Interface review of a minibinder against bacterial L-fuco-beta-pyranose dehydrogenase

The starting design is a 79-residue minibinder that pairs its first strand with a strand of a bacterial L-fuco-beta-pyranose dehydrogenase. Its first helix and second strand add contacts around that pairing. All structures and effects here come from computational prediction, and none has been confirmed by experiment.

Target sequence: MLSGKSVLITGAGSGIGRALTLALAQEEASLHLVGRNEAALAELARRARSWGAEARTYTLELTDDGAVRAFAGAFSVPLDILVHSAGMVALGTVKDADIDDFDAQYRLNVRAPYLLTQLFLGRLEQVKGQVVFLNSGAGLTARANWSAYAASKHALKAVADSLRDELRGTGVRVLSVYPGRTASPMQASVHKQEGKPYDPAKFVQPEDVAATIVSALSLPPTAEVTDVSVRPPG

Starting design: SEEEWDEAVSEFFDDMYEIFSEFFDDDLGFIKEDDGEEVIFHFYAGGENTKRTIKRGEDLELLDEIKNTFLDKLNEYLQ

Co-folded model of the target and the binder:
């Protein structure tokens, strides 16, 4: 039961973050939506409110530490669920990839969720809350052209696993989600980088990932889903 | 119109963010919060949070006062 739960979602304006927000709005959660795209966040919040959910938006760049600290200071209510769904992908071979893209992926995909979790962990402990890390199949295996992205997602897995172990006995639960290729702006970007046409109907739908996450979050405190993979069949 | 108001507030945030971002470090941050009824700007500088609010539909001239407040805080921080 998620009604009235305070949920913070990064990367809320698009992709899985957007789909999860809409699914939680139908559960009447209290939503805190973080991202850079003001128009997308505003449209999403308006839709969530039309379904009876409370929604607030926070416009900030997650890789700006001062902005993240300002955000943590502005956040004055209990936090039940923290969802890390912001991320980026930049493809390239080890030989030819832009090293700045390596740094950017590490900063957004690993460092930003690390710092944000650090700032909110005390609040999550107070309510025996939950943390969700949107990872990727690239966090479990690495393919040619994906080395920097896969490195960041493997690192995120390590962070999530370590955090879960540290939280043993506290009642705080940690979920890692490993979607395959999912219909989203990120996947459109991947196709452009690969030089391939993009057909969103052929991929995991973000609503299906969101439904899986909601199901996991809705379990009683006696159960913890630690890892879930969602990929196209066959 | 409602759309014009929202766009003006968004442009204000973007303009101020651009100014502040040239000076960002661990102790300087600027964010925008929107609860559907109010827009709240948070400026964090040197351990101090400064908060200014504009109610949805309120006269946009208030943004000039908000700008001056935050520029004063930036100047105090940069000192």
């Amino acid at each position: 039961m998620l009604s009235g739960k305070s949920v913070l979602i990064t990367g809320a304006g698009s992709g899985i973050g957007r789909a999860l927000t809409l699914a939680l709005a139908q559960e009447e959660a209290s939503l805190h939506l973080v991202g850079r795209n003001e128009a997308a966040l505003a449209e999403l919040a308006r839709r969530a409110r039309s379904w009876g959910a409370e929604a607030r938006t926070y416009t900030l760049e997650l890789t700006d530490d001062g902005a993240v600290r300002a955000f943590a200071g502005a956040f004055s209510v209990p936090l039940d669920i923290l969802v890390h769904s912001a991320g980026m992908v930049a493809l390239g071979t080890v030989k030819d990839a832009d090293i700045d893209d390596f740094d950017a992926q590490y900063r957004l995909n690993v460092r930003a969720p690390y710092l944000l979790t650090q700032l909110f962990l005390g609040r999550l402990e107070q309510v025996k809350g939950q943390v969700v890390f949107l990872n990727s199949g690239a966090g479990l295996t690495a393919r040619a052209n994906w080395s920097a992205y896969a490195a960041s997602k493997h690192a995120l897995k390590a962070v999530a696993d370590s955090l879960r172990d540290e939280l043993r006995g506290t009642g705080v639960r940690v979920l890692s989600v490993y979607p395959g290729r999912t219909a989203s702006p990120m996947q459109a970007s991947v196709h452009k980088q690969e030089g391939k046409p993009y057909d969103p109907a052929k991929f995991v739908q973000p609503e299906d990932v969101a439904a899986t996450i909601v199901s996991a979050l809705s379990l009683p405190p006696t159960a913890e889903v630690t890892d879930v993979s969602v990929r196209p069949p066959g | 119109s409602e759309e014009e108001w929202d766009e003006a507030v968004s442009e204000f945030f973007d303009d101020m963010y651009e100014i502040f971002s040239e000076f960002f470090d661990d102790d300087l941050g600027f964010i925008k919060e929107d609860d559907g009824e109010e827009v709240i700007f948070h400026f964090y500088a040197g351990g101090e949070n400064t908060k200014r609010t504009i109610k949805r539909g309120e006269d946009l001239e208030l943004l000039d006062e908000i700008k001056n407040t935050f520029l004063d805080k930036l100047n105090e921080y940069l000192q």

Target residues are labelled as such, and all others are the binder's. The backbones of Lys32 and Asp34 hydrogen-bond to target Thr59 and Thr57, respectively. Each new design is built on and compared with the working design, initially the starting one.

The first mutation is Asn49Ile, in the third strand, where the asparagine grazes target Ala70 and Gly73. Predicted affinity is essentially unchanged, and the mutation is not kept. The isoleucine rests against target Gly73, a contact that seems to add little.

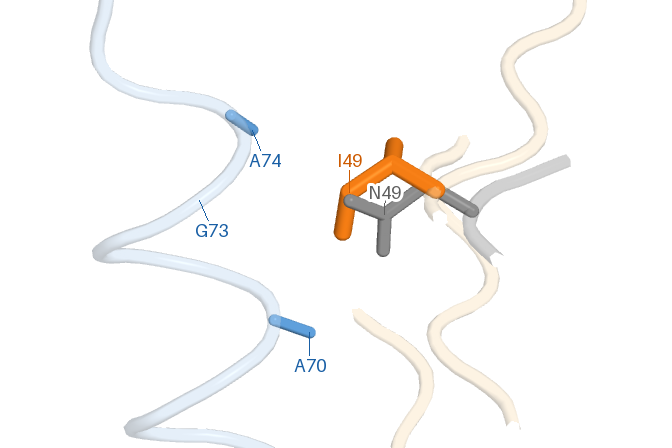
Asn49Ile near target Ala70, Gly73 and Ala74, with the old side chain gray, the new one orange and target residues blue. Only one of the repeated predictions is pictured each time, with dashes for its possible hydrogen bonds; the text follows the consensus of the predictions, so the two can differ.

In Ile31Leu/Glu33Arg/Tyr44Phe, the original Ile31 sits against target Leu60, Ala67, Ala70 and Phe71. Glu33 forms a salt bridge with target Arg56 and lies on target Tyr58, while Tyr44 covers target Arg69 and Ala70. Predicted affinity decreases sharply, and the binder cannot be placed reliably. Setting one arginine opposite another is a plausible cause, though the mutations are not separated.

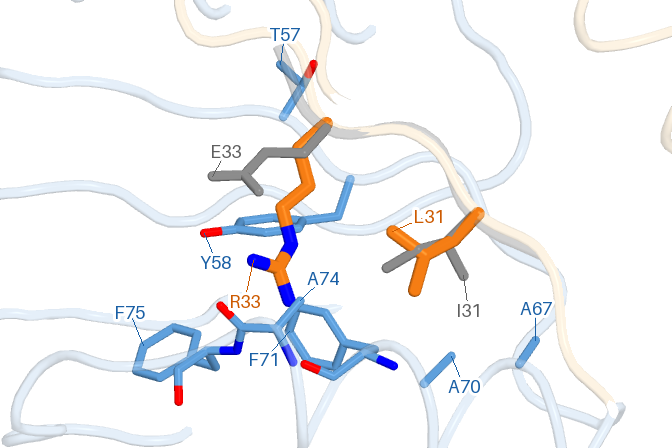
Ile31Leu and Glu33Arg overlaid on the earlier pose, near target Tyr58, Ala70 and Phe71.

Asp34His changes a first-strand residue whose backbone pairs with target Thr57. The predicted effect is strongly negative. The pairing survives and hydrogen bonds appear elsewhere, but Phe13 loses its contact with target Thr59, as does Ile31 with target Leu60. An acidic side chain may suit this spot near target Arg49 and help seat the binder.

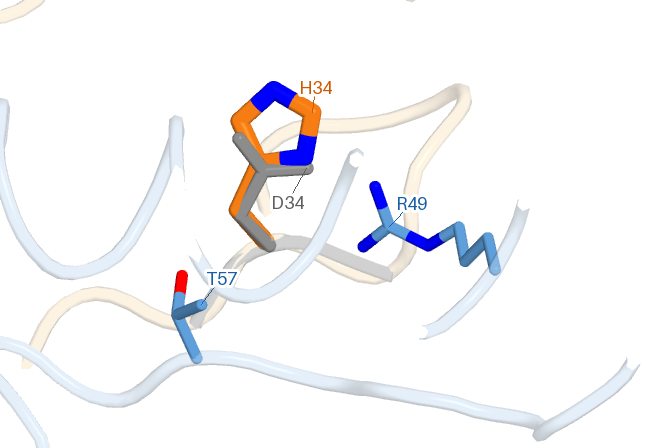
Asp34His with target Arg49 and Thr57.

Lys32Tyr/Glu33Val replaces the strand's salt-bridge partners for target Glu38 and Arg56. Predicted affinity holds about level, so the working design stays. Tyr32 keeps the backbone pairing and leans on target Thr59, and Val33 meets target Arg56 and Tyr58. The first helix loses hydrogen bonds to target Glu38 and Asp64 but gains contacts with target Ala39 and Arg46, so gains and losses may cancel.

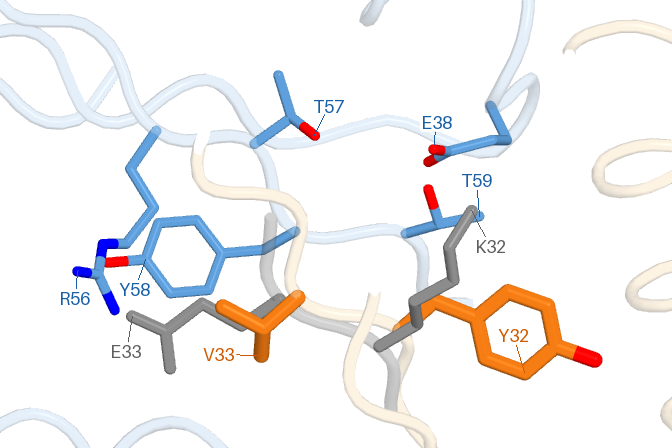
Lys32Tyr/Glu33Val with target Glu38, Arg56, Tyr58 and Thr59.

Tyr17Phe/Asp34Leu/Tyr44Val alters the tyrosine hydrogen-bonded to target Asp64, the aspartate paired with target Thr57 and the tyrosine over target Arg69 and Ala70. A large decrease in predicted affinity follows, with no dependable binding arrangement. Each mutation removes a polar group, and any of them could contribute.

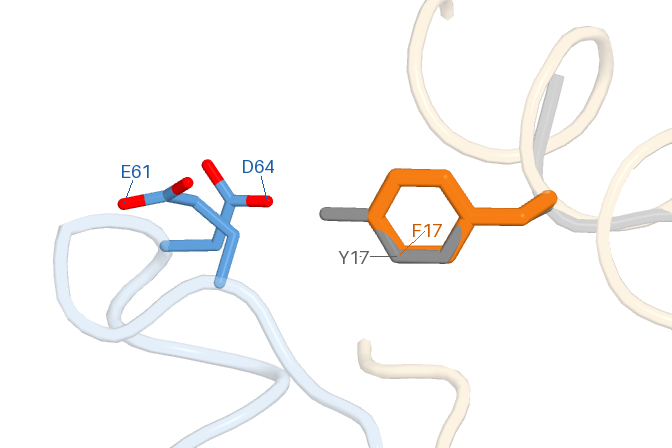
Tyr17Phe overlaid on the earlier pose, beside target Glu61 and Asp64.

Phe13Tyr/Ile31Phe/Tyr44Lys changes the ring on target Thr59, the isoleucine in the hydrophobic patch around target Phe71 and the ring over target Arg69 and Ala70. Predicted affinity increases, and this becomes the working design. Tyr13 adds a hydrogen bond to the backbone of target Thr59, and Phe31 spans target Tyr58, Ala70, Phe71 and Ala74, the last of which His42 no longer touches. Lys44 stays on target Ala70, and Asp35 gains a backbone hydrogen bond with target Arg49. Better filling of the patch and the added hydrogen bonds may both help, but no single mutation can be credited.

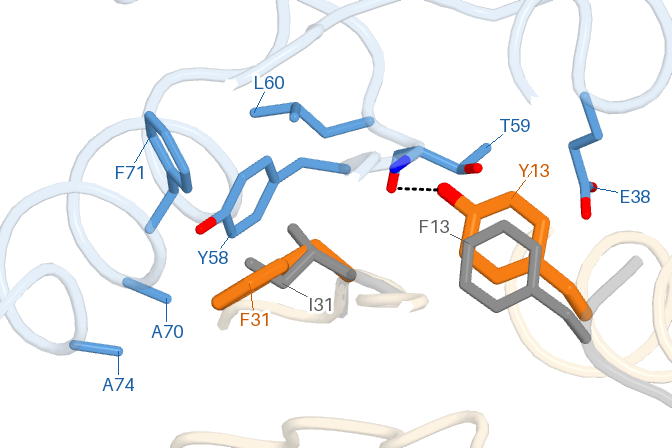
Ile31Phe and Phe13Tyr with target Tyr58, Thr59, Ala70, Phe71 and Ala74.

Asn49Ile is tried on this new background, where the asparagine has no lasting target contact. The predicted effect is neutral, and it is not adopted. The isoleucine also stays clear of the target, which probably explains the indifference.

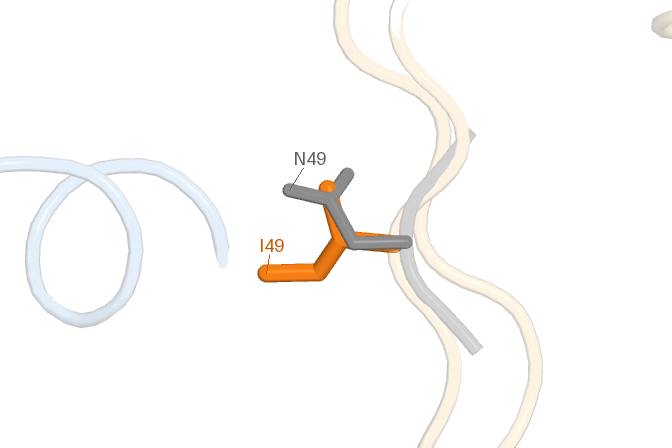
Asn49Ile, with no target residue close enough to draw.

Phe30Ile replaces a first-strand ring that only brushes target Ala67. Predicted affinity decreases. The isoleucine makes the same faint contact, so the interface does not explain the loss.

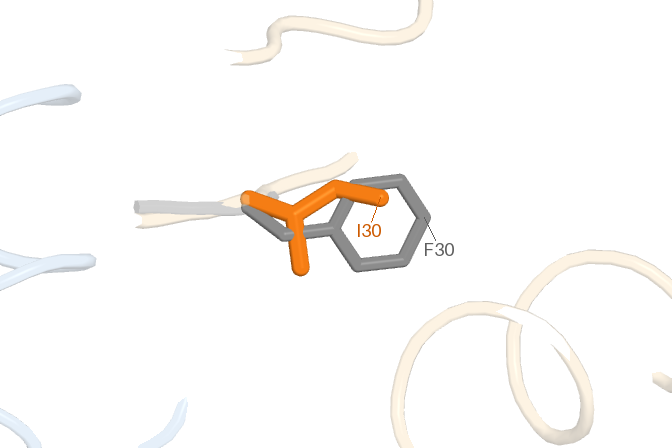
Phe30Ile, with no target residue within drawing range.

Ser10Ala/Phe30Gln/Asp34Lys involves the serine hydrogen-bonded to target Glu38, the ring near target Ala67 and the aspartate paired with target Thr57. The predicted effect is strongly negative, and the model finds no convincing placement. A lysine near target Arg49 could be unfavorable, but the lost hydroxyl and ring may also matter.

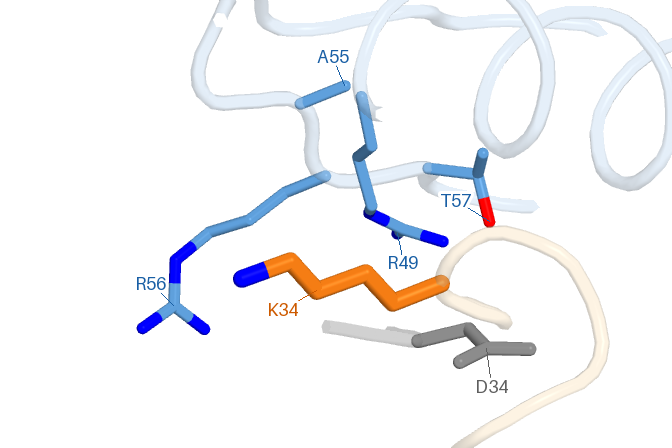
Asp34Lys overlaid on the earlier pose, near target Arg49, Arg56 and Thr57.

In Asp26Asn/Glu33Leu, the original loop aspartate lies near the like-charged target Asp65 and bridges to target Arg69, while Glu33 bridges to target Arg56. Predicted affinity decreases. Asn26 only skims the target, and Leu33 lies against target Arg56 and Tyr58. Asp35 also loses its salt bridge to target Arg56, so leaving that arginine without either acidic partner may be the cost.

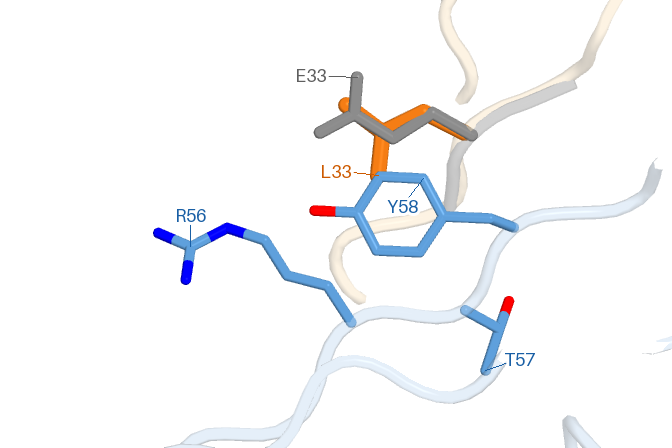
Glu33Leu with target Arg56, Thr57 and Tyr58.

Asp26Lys/Phe30Ile reverses the charge beside target Asp65 and Arg69 and replaces the ring near target Ala67. Predicted affinity hardly moves, and neither mutation is kept. Both new side chains make only glancing contact, while Lys44 settles against target Arg69. Since Phe30Ile alone is unfavorable, Lys26 appears to compensate, perhaps by removing repulsion from target Asp65.

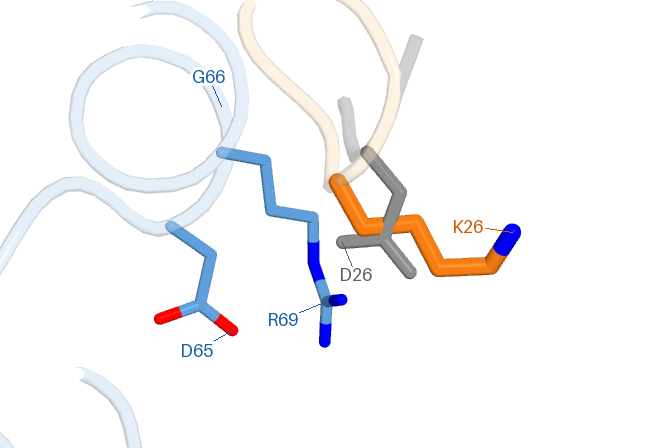
Asp26Lys with target Asp65, Gly66 and Arg69.

Tyr13His/Glu33Phe exchanges the tyrosine bonded to target Thr59 and the glutamate that engages target Arg56 and Tyr58. Predicted affinity decreases steeply, leaving the binder's position uncertain. Disturbing polar contacts in both the helix and the strand may be more than the interface tolerates.

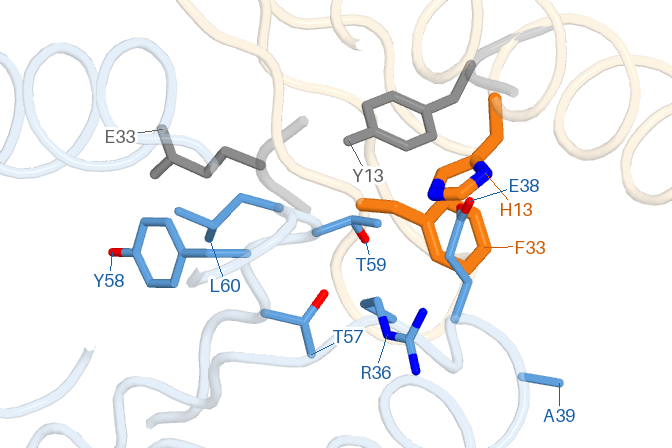
Tyr13His/Glu33Phe overlaid on the earlier pose, near target Glu38, Tyr58 and Thr59.

Tyr17Phe, now alone, changes the first-helix residue that hydrogen-bonds to target Asp64. The predicted effect is large and negative. The phenylalanine scarcely reaches target Glu61 and Asp64. Because only a hydroxyl is removed, its bond to the carboxylate is very likely an important anchor.

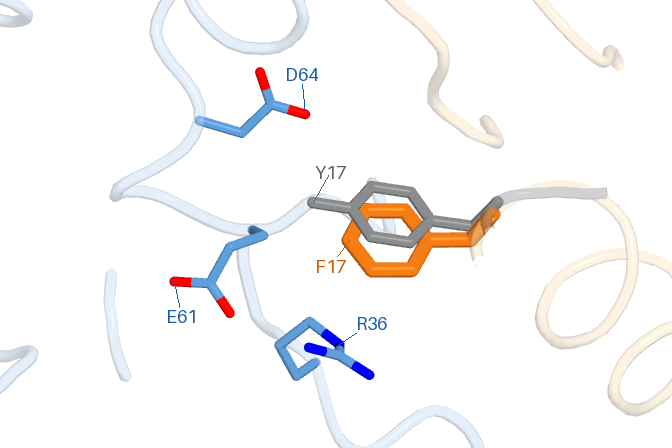
Tyr17Phe with target Arg36, Glu61 and Asp64.

Asp14His replaces a first-helix carboxylate lying close to another, target Glu38. Predicted affinity increases, and the mutation joins the working design. His14 hydrogen-bonds to target Glu38, so the likely gain comes from turning a repulsion into a favorable polar contact.

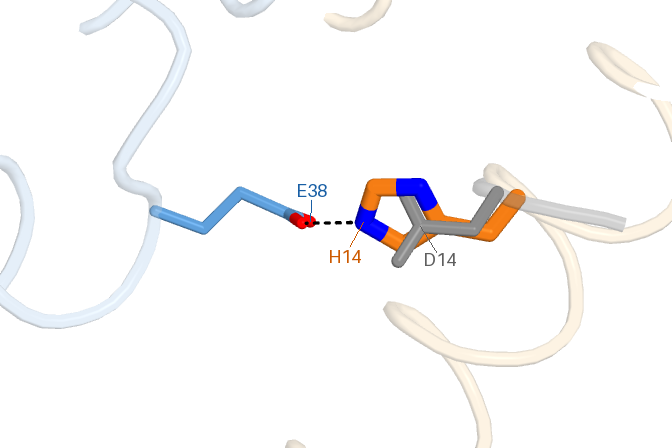
Asp14His with target Glu38.

Phe43Leu/Gly47Asp changes a second-strand residue and a loop residue, neither in regular contact with the target. The predicted effect is positive, and both are carried forward. The new residues also remain outside the interface, while Tyr17 takes over from Phe24 in packing against target Asp64. A small adjustment of the fold is possible, but the contacts give no clear explanation.

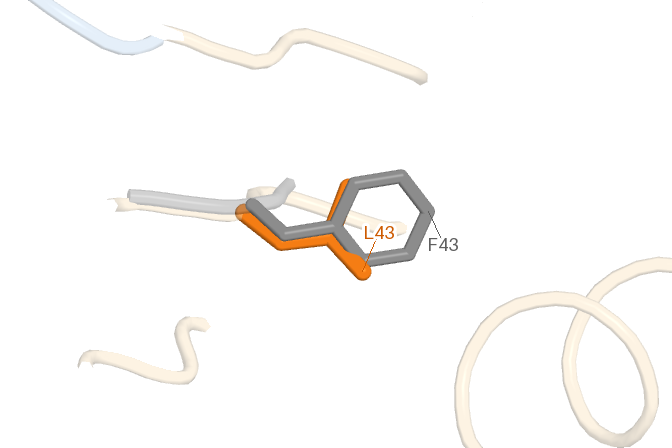
Phe43Leu, with no target residue near enough to show.

Ser10Pro/Asp26His/Glu33Ala alters the serine bonded to target Glu38, the aspartate near target Asp65 and the glutamate bridging to target Arg56. Predicted affinity decreases greatly, and no trustworthy complex emerges. Proline may distort the first helix, and alanine cannot form the salt bridge, but their shares are unknown.

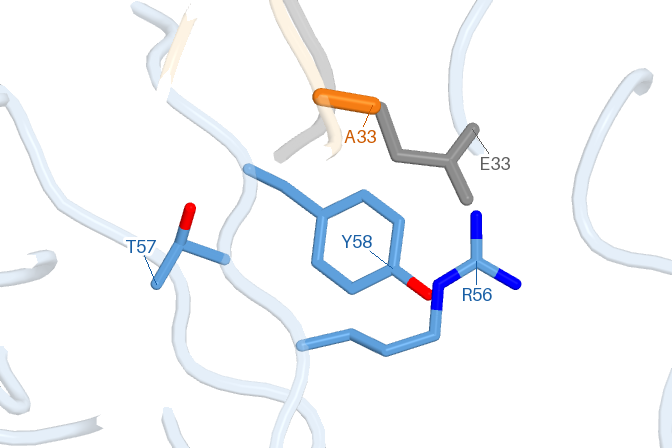
Glu33Ala overlaid on the earlier pose, with target Arg56, Thr57 and Tyr58.

Asn49Ile/Asp59Ser changes a third-strand and a loop position, both without persistent target contact. The predicted effect is negative. Ile49 grazes target Gly73, and packing against target Asp64 passes back from Tyr17 to Phe24. The neutrality of Asn49Ile alone casts suspicion on Asp59Ser, although those comparisons use other backgrounds.

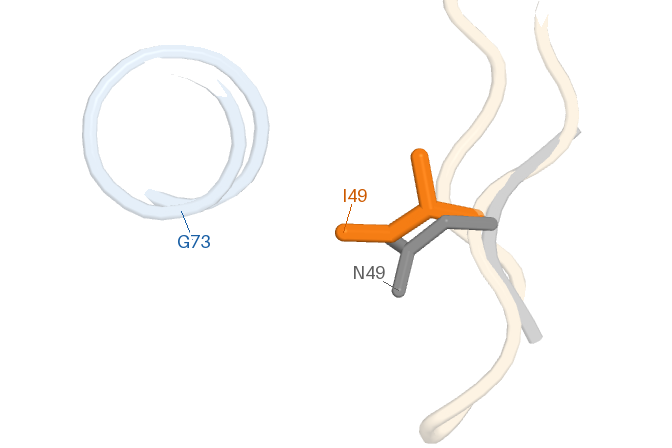
Asn49Ile with target Gly73.

The best design overall carries Phe13Tyr/Asp14His/Ile31Phe/Phe43Leu/Tyr44Lys/Gly47Asp. Its predicted affinity is far above that of the start, and its interface is modelled with confidence.

Final design: SEEEWDEAVSEFYHDMYEIFSEFFDDDLGFFKEDDGEEVIFHLKAGDENTKRTIKRGEDLELLDEIKNTFLDKLNEYLQ

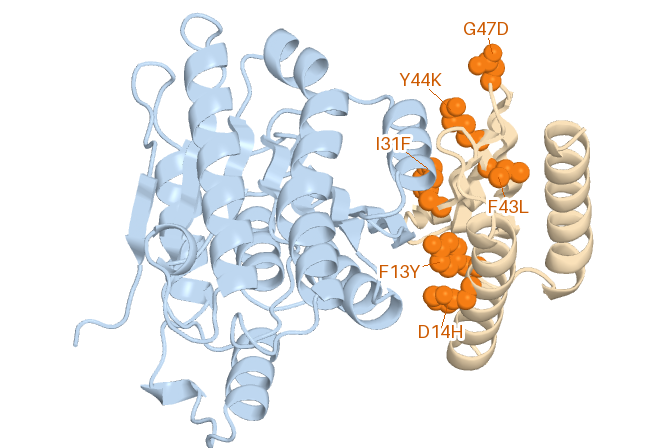
The whole final complex, with the target pale blue, the binder pale orange and side chains that differ from the start as orange spheres.

Against this target, the predictions favor a strand paired through positions 32 and 34 with target Thr59 and Thr57, beside a helix that offers hydrogen bonds to the target's acidic residues. The clearest side-chain preferences are tyrosine at 17 for target Asp64, histidine over aspartate at 14 for target Glu38, and aspartate at 34. Phenylalanine at 31 in the hydrophobic patch, tyrosine at 13 on target Thr59 and lysine at 44 on target Ala70 are favored as a group, as are Leu43 and Asp47 away from the interface.

The predictions also lean toward keeping Ser10 for target Glu38 and an acidic partner for target Arg56 at 33 or 35, though that evidence comes from combined mutations and valine at 33 is tolerated alongside Tyr32. They argue against an acid facing target Glu38, removing the Tyr17 hydroxyl, replacing Asp34 or swapping Phe30 for isoleucine on its own, and they show no gain from isoleucine at 49.